Q: The target is a DUF6894 domain-containing protein from Bradyrhizobium, possibly a single domain of it: MPLYHFDIHHDGGVVIDDDGIDVVDVGAAETLALETLGQAILDDARNRRTGLTKIEVRDDEGRVVASACATVSLERLLLSED

The starting binder is a nanobody, with both chains numbered sequentially: EVQLVESGGRLVRTGGSLRLSCAASGYTFRLSVSGWFRQAPGKEREVVAAIKLMGDSTWYADSVKGRFTISRDNAKNTVYLQMNSLKPEDTAVYYCARIRLGSRISVDESEYDYWGQGTQVTVSS

The two are predicted to dock like this:
Amino acid sequence: MPLYHFDIHHDGGVVIDDDGIDVVDVGAAETLALETLGQAILDDARNRRTGLTKIEVRDDEGRVVASACATVSLERLLLSED
Amino acid sequence: EVQLVESGGRLVRTGGSLRLSCAASGYTFRLSVSGWFRQAPGKEREVVAAIKLMGDSTWYADSVKGRFTISRDNAKNTVYLQMNSLKPEDTAVYYCARIRLGSRISVDESEYDYWGQGTQVTVSS
């Protein structure tokens, strides 16, 4: 089973996945990255956390084979705008 | 909002076994890490074991290696600590903890975002 590494970038830092995760193929790794990203932006919104989240998928040779990213932003408008 | 609830702590005799459970509720990530920590009276809290919730990576403190086993059931969103060959030195409040989002096990408690209330384990002579 192929080994993929999931490095997670969030505003202010990165967590490098040194160990990796055995996943059946690159498509499954991409799906895990996309599902995680969707869950992260929902969690960010619930906690009023804005910014960029990026998940980079690396193969066992260290090559980035996929990158998924999303951002949450909130713009506050003046209360007198009716 | 993530909530972690430990259960299973009780009084056991030296040499006995005990299984702790940590049920998570609220939203949790699959690319995450759970850990078990313990705090004995008058001591600082220390990491005991940790597990990635995806893949097969585990980590154990030297003081428990070979006696304790961390495991997970993702369908139940629950992490377990099987404790065998218990010693009086294992007496502590045991806390489960979780890193919100991350693919790397950490022994640094400051990297854990969510914590349970703790469950008491007492090992008698």
């Amino acid at each position: 089973m192929p080994l993929y590494h999931f490095d997670i970038h969030h505003d202010g830092g990165v967590v490098i996945d040194d160990d990796g995760i055995d996943v059946v193929d690159v498509g499954a790794a991409e799906t895990l990255a996309l599902e995680t990203l969707g869950q992260a932006i929902l969690d960010d919104a619930r906690n009023r956390r804005t910014g960029l989240t990026k998940i980079e998928v690396r193969d066992d040779e260290g090559r980035v084979v996929a990158s998924a990213c999303a951002t949450v932003s909130l713009e506050r408008l003046l209360l007198s705008e009716d | 909002e993530v909530q972690l609830v430990e259960s299973g702590g009780r009084l056991v005799r030296t040499g006995g076994s005990l299984r702790l459970s940590c049920a998570a509720s609220g939203y949790t990530f699959r690319l995450s890490v759970s850990g078990w920590f313990r705090q004995a009276p008058g001591k600082e809290r220390e990491v005991v074991a940790a597990i990635k919730l995806m893949g097969d990576s585990t980590w154990y403190a030297d003081s428990v290696k070979g006696r304790f086993t961390i495991s997970r059931d993702n369908a139940k969103n629950t992490v377990y600590l099987q404790m065998n060959s218990l010693k009086p030195e294992d007496t502590a409040v045991y806390y489960c903890a979780r890193i919100r989002l991350g693919s790397r096990i950490s022994v640094d408690e400051s990297e854990y975002d969510y914590w349970g209330q703790g469950t008491q384990v007492t090992v008698s002579s």

How does it sit?

A: All structures and outcomes here are computed predictions, with no assay behind them. In the binder's CDR1, L31 rests against target F6, L32 and T36, R30 forms a salt bridge with target E35, and Y27 and F29 lie along a helix at target Q39 and D43. In CDR2, K52 pairs with target D17. In CDR3, R100 pairs with target D43 and D44, while L101 and S103 meet the strand carrying target F6 and I8.

Q: What do F29→E and R30→V in CDR1 do, together with S57→D in CDR2?

A: The predicted effect is strongly negative, and no reliable pose emerges. The variant gives up an aromatic ring on the helix and the partner of target E35. It also adds acids facing an acidic target, though the blame cannot be divided.

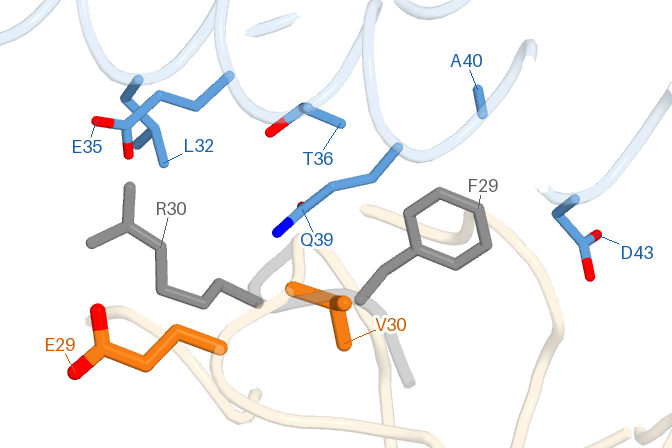
F29→E and R30→V overlaid on the parent's pose near target E35, Q39 and D43, with old side chains gray, new ones orange and target residues blue. Only one of the repeated predictions is pictured each time, with dashes for its possible hydrogen bonds; the description keeps to bonds found in a majority of the models.

Q: What about L101→I in CDR3?

A: Predicted binding is essentially unchanged, so the parent stays. Isoleucine keeps leucine's contact with target I8 and also reaches T36 and A40. Either aliphatic shape seems to fit, and the extra contacts bring no evident gain.

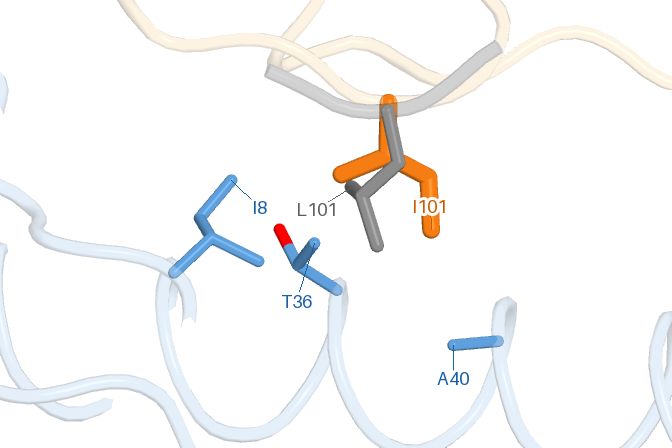
L101→I beside target I8, T36 and A40.

Q: And Y27→T and R30→F in CDR1, with M54→A in CDR2?

A: This variant is far less likely to bind, by the model, and has no dependable placement. Smaller side chains replace those lying on target Q39, D43, I21 and L32, and phenylalanine cannot pair with target E35. Any of these changes could matter.

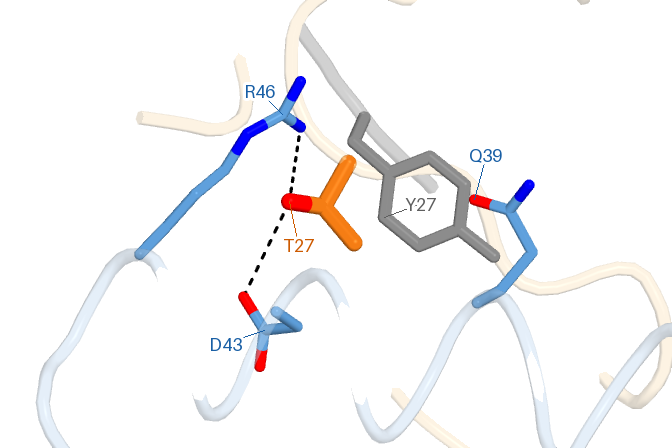
Y27→T near target Q39, D43 and R46.

Q: How does G55→L in CDR2 fare?

A: It is predicted to impair binding severely. Glycine only grazes target I21, and with leucine the pose is uncertain. The loop may need glycine's flexibility or lack room for a side chain.

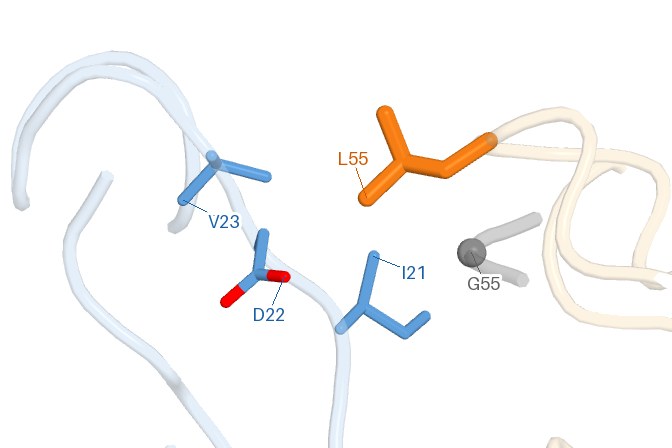
G55→L with target I21, D22 and V23.

Q: And G102→N in CDR3?

A: The predicted effect is negative. Glycine brushes target I8, whereas asparagine settles against target V15. That contact does not explain the decline, though a larger polar group might sit poorly beside these nonpolar strand residues.

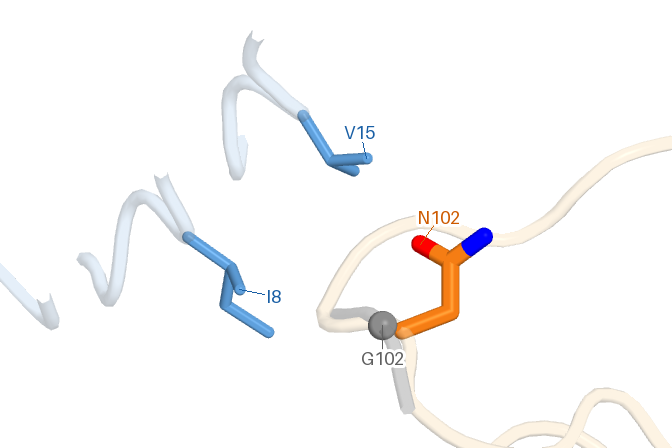
G102→N beside target I8 and V15.

Q: What happens with S103→I, next along the loop?

A: By the model, the variant is less likely to bind. Isoleucine adds contact with target I8 and V15 but loses serine's hydrogen bond to the target F6 backbone. Elsewhere, binder R100 gains a hydrogen bond to the target backbone, K52 loses one, and Y27 leaves target Q39, so the cost may be spread across the interface.

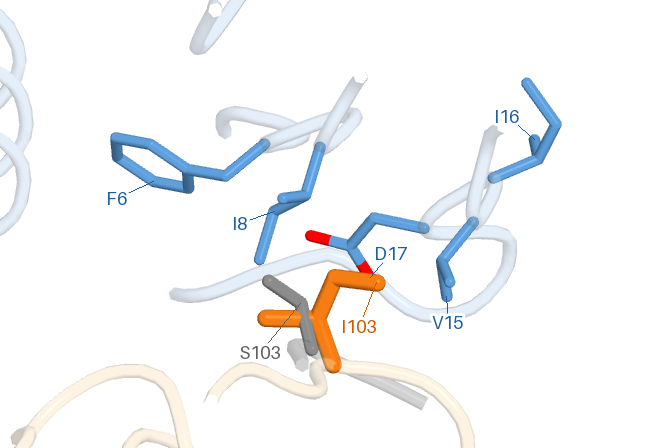
S103→I among target F6, I8, V15 and D17.

Q: What about F29→I in CDR1?

A: This mutation is predicted to improve binding, and the variant becomes the parent. Phenylalanine spans target Q39, A40 and D43, while isoleucine touches only Q39, and binder S103 loses its hydrogen bond to target F6. The contacts do not explain the gain; perhaps a compact nonpolar group sits more comfortably against the helix.

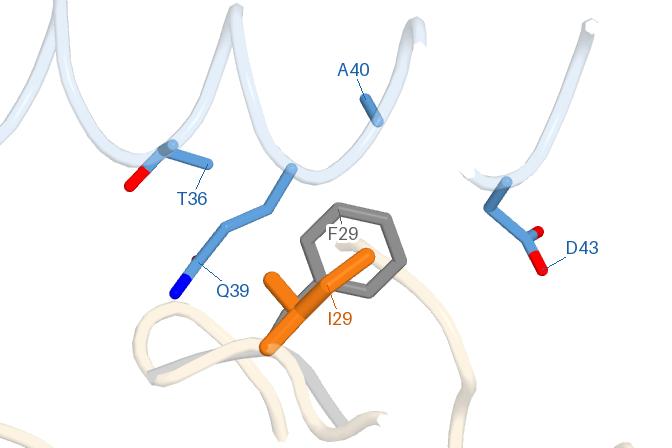
F29→I near target Q39, A40 and D43.

Q: And I29→Q at the same position?

A: The predicted effect is sharply negative. Isoleucine's contact with target Q39 gives way to an uncertain pose. Although that neighbour is polar, the position appears to prefer a hydrophobic side chain.

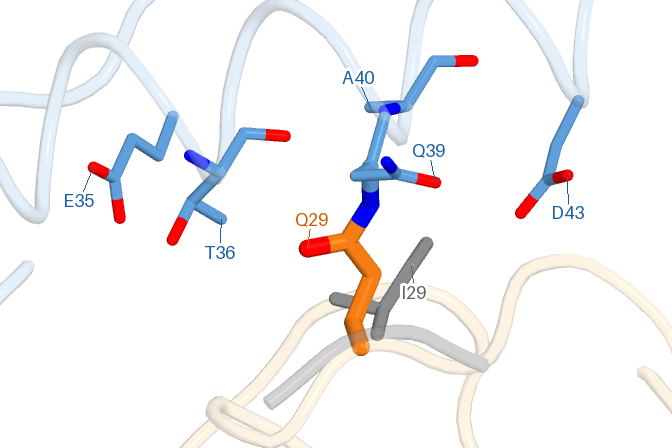
I29→Q near target T36, Q39 and A40.

Q: What does L101→N do in CDR3?

A: Binding becomes much less likely, by the model, with no convincing pose. The parent's leucine lies against target I8 and A40. Since isoleucine is tolerated and the similarly sized asparagine is not, polarity is the likely problem.

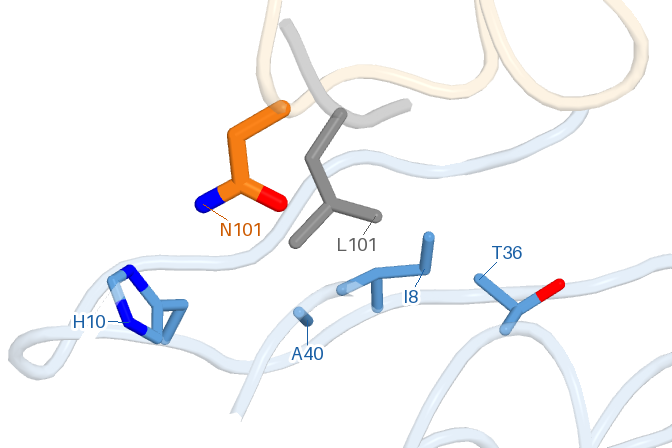
L101→N overlaid on the parent's pose near target I8, H10 and A40.

Q: How about Y27→T and L31→Y in CDR1, plus G55→W in CDR2?

A: Together they are predicted to impair binding greatly, leaving the placement unresolved. In the parent, Y27 touches target L42, and L31 nestles among target F6, L32 and T36. Large rings at binder positions 31 and 55 may crowd the interface, but neither is isolated here.

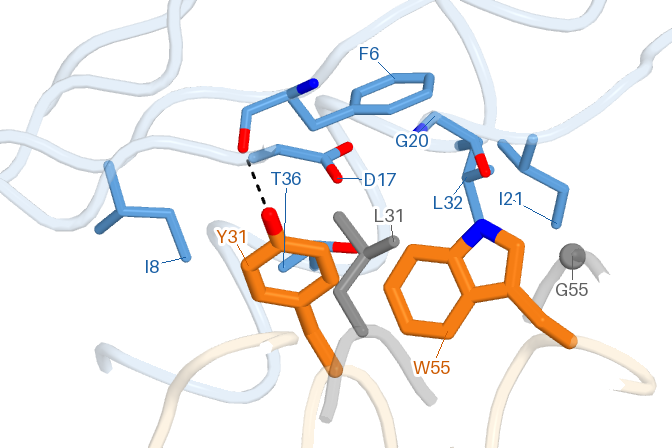
L31→Y and G55→W with target F6, I21, L32 and T36.

Q: And L31→F alone?

A: The predicted effect is strongly negative, with no trustworthy pose. Phenylalanine is hydrophobic too, which suggests that the site formed by target F6, L32 and T36 selects for leucine's size and shape.

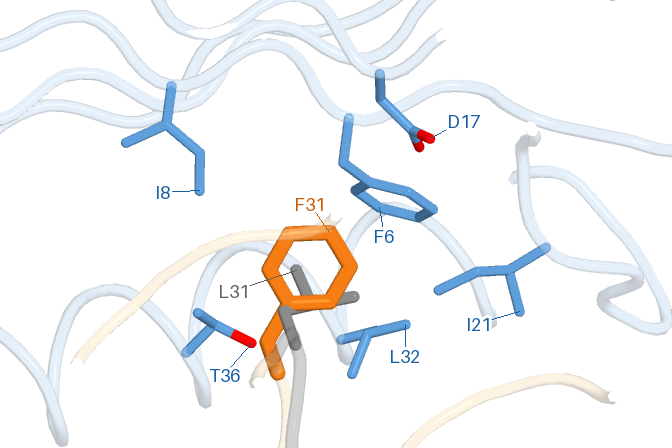
L31→F among target F6, I8, L32 and T36.

Q: What comes of M54→E in CDR2?

A: The predicted effect is positive, and the mutation joins I29 in the parent. Methionine touches target I21 and L32; glutamate keeps only L32. Meanwhile binder I29 reaches target A40, and binder R30 meets target Q39, adding a backbone hydrogen bond. Glutamate forms no salt bridge, so the benefit may come indirectly, from how CDR1 is seated.

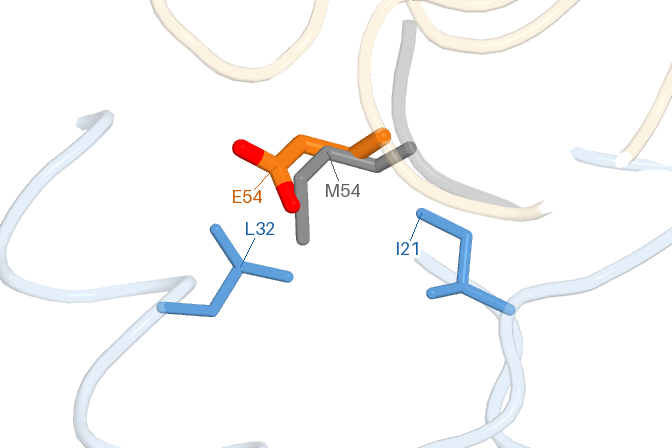
M54→E beside target I21 and L32.

Q: What about R30→K and L31→W in CDR1, with S103→N in CDR3?

A: The model makes this variant far less likely to bind and cannot place it reliably. Lysine keeps the charge that pairs with target E35, and asparagine enlarges the residue against target D17. Tryptophan at position 31 is a plausible culprit given the phenylalanine result, though all three may contribute.

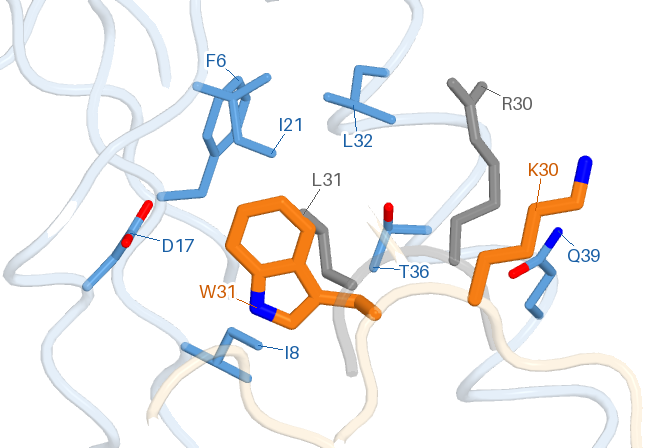
L31→W and R30→K near target F6, I8, L32 and Q39.

Q: And R30→L and S32→A in CDR1, with R104→S in CDR3?

A: They are predicted to impair binding heavily. Leucine keeps contact with target L32 and the backbone hydrogen bond to target Q39, but forfeits the E35 salt bridge. Binder position 104 loosens against target I16, and position 32 has no stable contact either way. New hydrogen bonds from binder S103 and Y114 apparently do not compensate. Removing two positive charges may be costly against this acidic target.

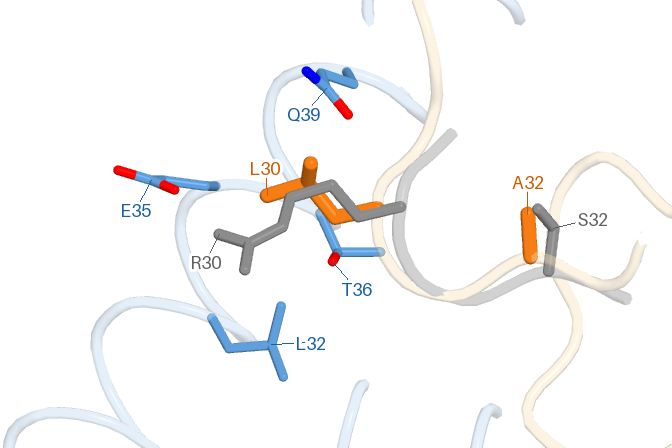
R30→L and S32→A near target L32, E35 and Q39.

Q: What do R100→T, G102→S and E111→D do, all in CDR3?

A: The variant is more likely to bind, by the model, and all three pass into the parent. Threonine gives up salt bridges to target D43 and D44 but removes a positive charge beside target R49. Binder S102 only skims target I8 and V15, as glycine does, and position 111 still makes no lasting contact. Binder Y27 gains a hydrogen bond to target D43, and S103 regains its bond to target F6, while some CDR1 packing is lost. Relief of repulsion may help, but no single mutation can take the credit.

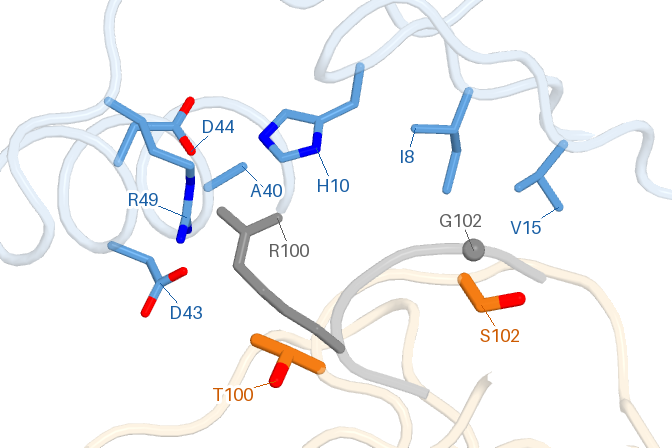
R100→T and G102→S with target I8, V15, D43, D44 and R49.

Q: And I29→Q and R30→L in CDR1, with T100→R in CDR3?

A: The predicted effect is strongly negative. Glutamine still touches target Q39, but leucine loses the E35 salt bridge and the backbone hydrogen bond to Q39. Arginine recovers its bridges to target D43 and D44, along with its closeness to R49, while binder Y27 loses hold of target D43. Several of these changes could share the cost.

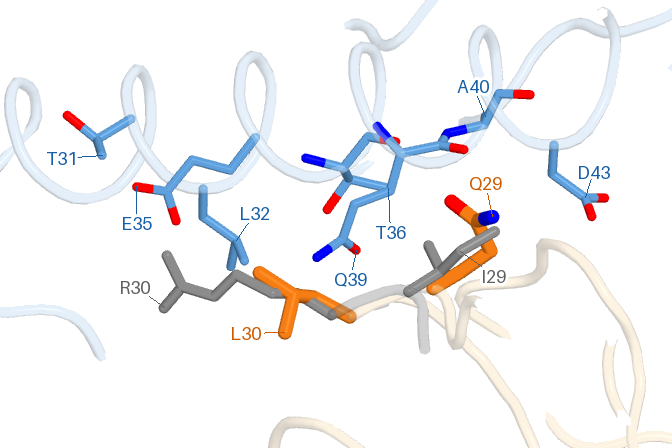
R30→L and I29→Q near target L32, E35 and Q39.

Q: Which design is best overall?

A: The one carrying F29→I, M54→E, R100→T, G102→S and E111→D, which the model finds far more likely to bind than the start: EVQLVESGGRLVRTGGSLRLSCAASGYTIRLSVSGWFRQAPGKEREVVAAIKLEGDSTWYADSVKGRFTISRDNAKNTVYLQMNSLKPEDTAVYYCARITLSSRISVDESDYDYWGQGTQVTVSS

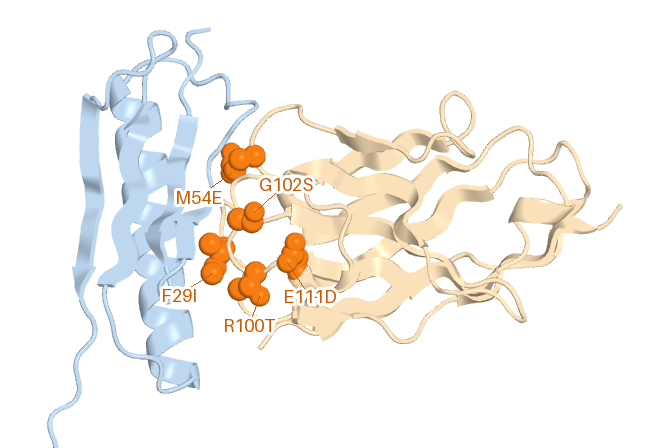
The final complex, with the target pale blue, the binder pale orange and side chains that differ from the start as orange spheres.

Q: What does this target want from a binder?

A: The predictions favor aliphatic side chains at the centre: leucine at binder position 31 against target F6, I8, L32 and T36, leucine or isoleucine at 101 against target I8 and A40, and isoleucine at 29 against target Q39.

Around these, the favored design pairs binder R30, K52 and R104 with target E35, D17 and D18, respectively, and hydrogen-bonds Y27 to target D43 and S103 to the target F6 backbone. Every variant replacing R30 fares badly, though each also carries other mutations. Glutamate is preferred to methionine at 54, and T100, S102 and D111 are favored as a set.

The predictions argue against aromatic rings at 31, bulk at 55, polar side chains at 29 or 101, asparagine at 102 and isoleucine at 103. On this surface, added contacts alone are a poor guide to predicted binding.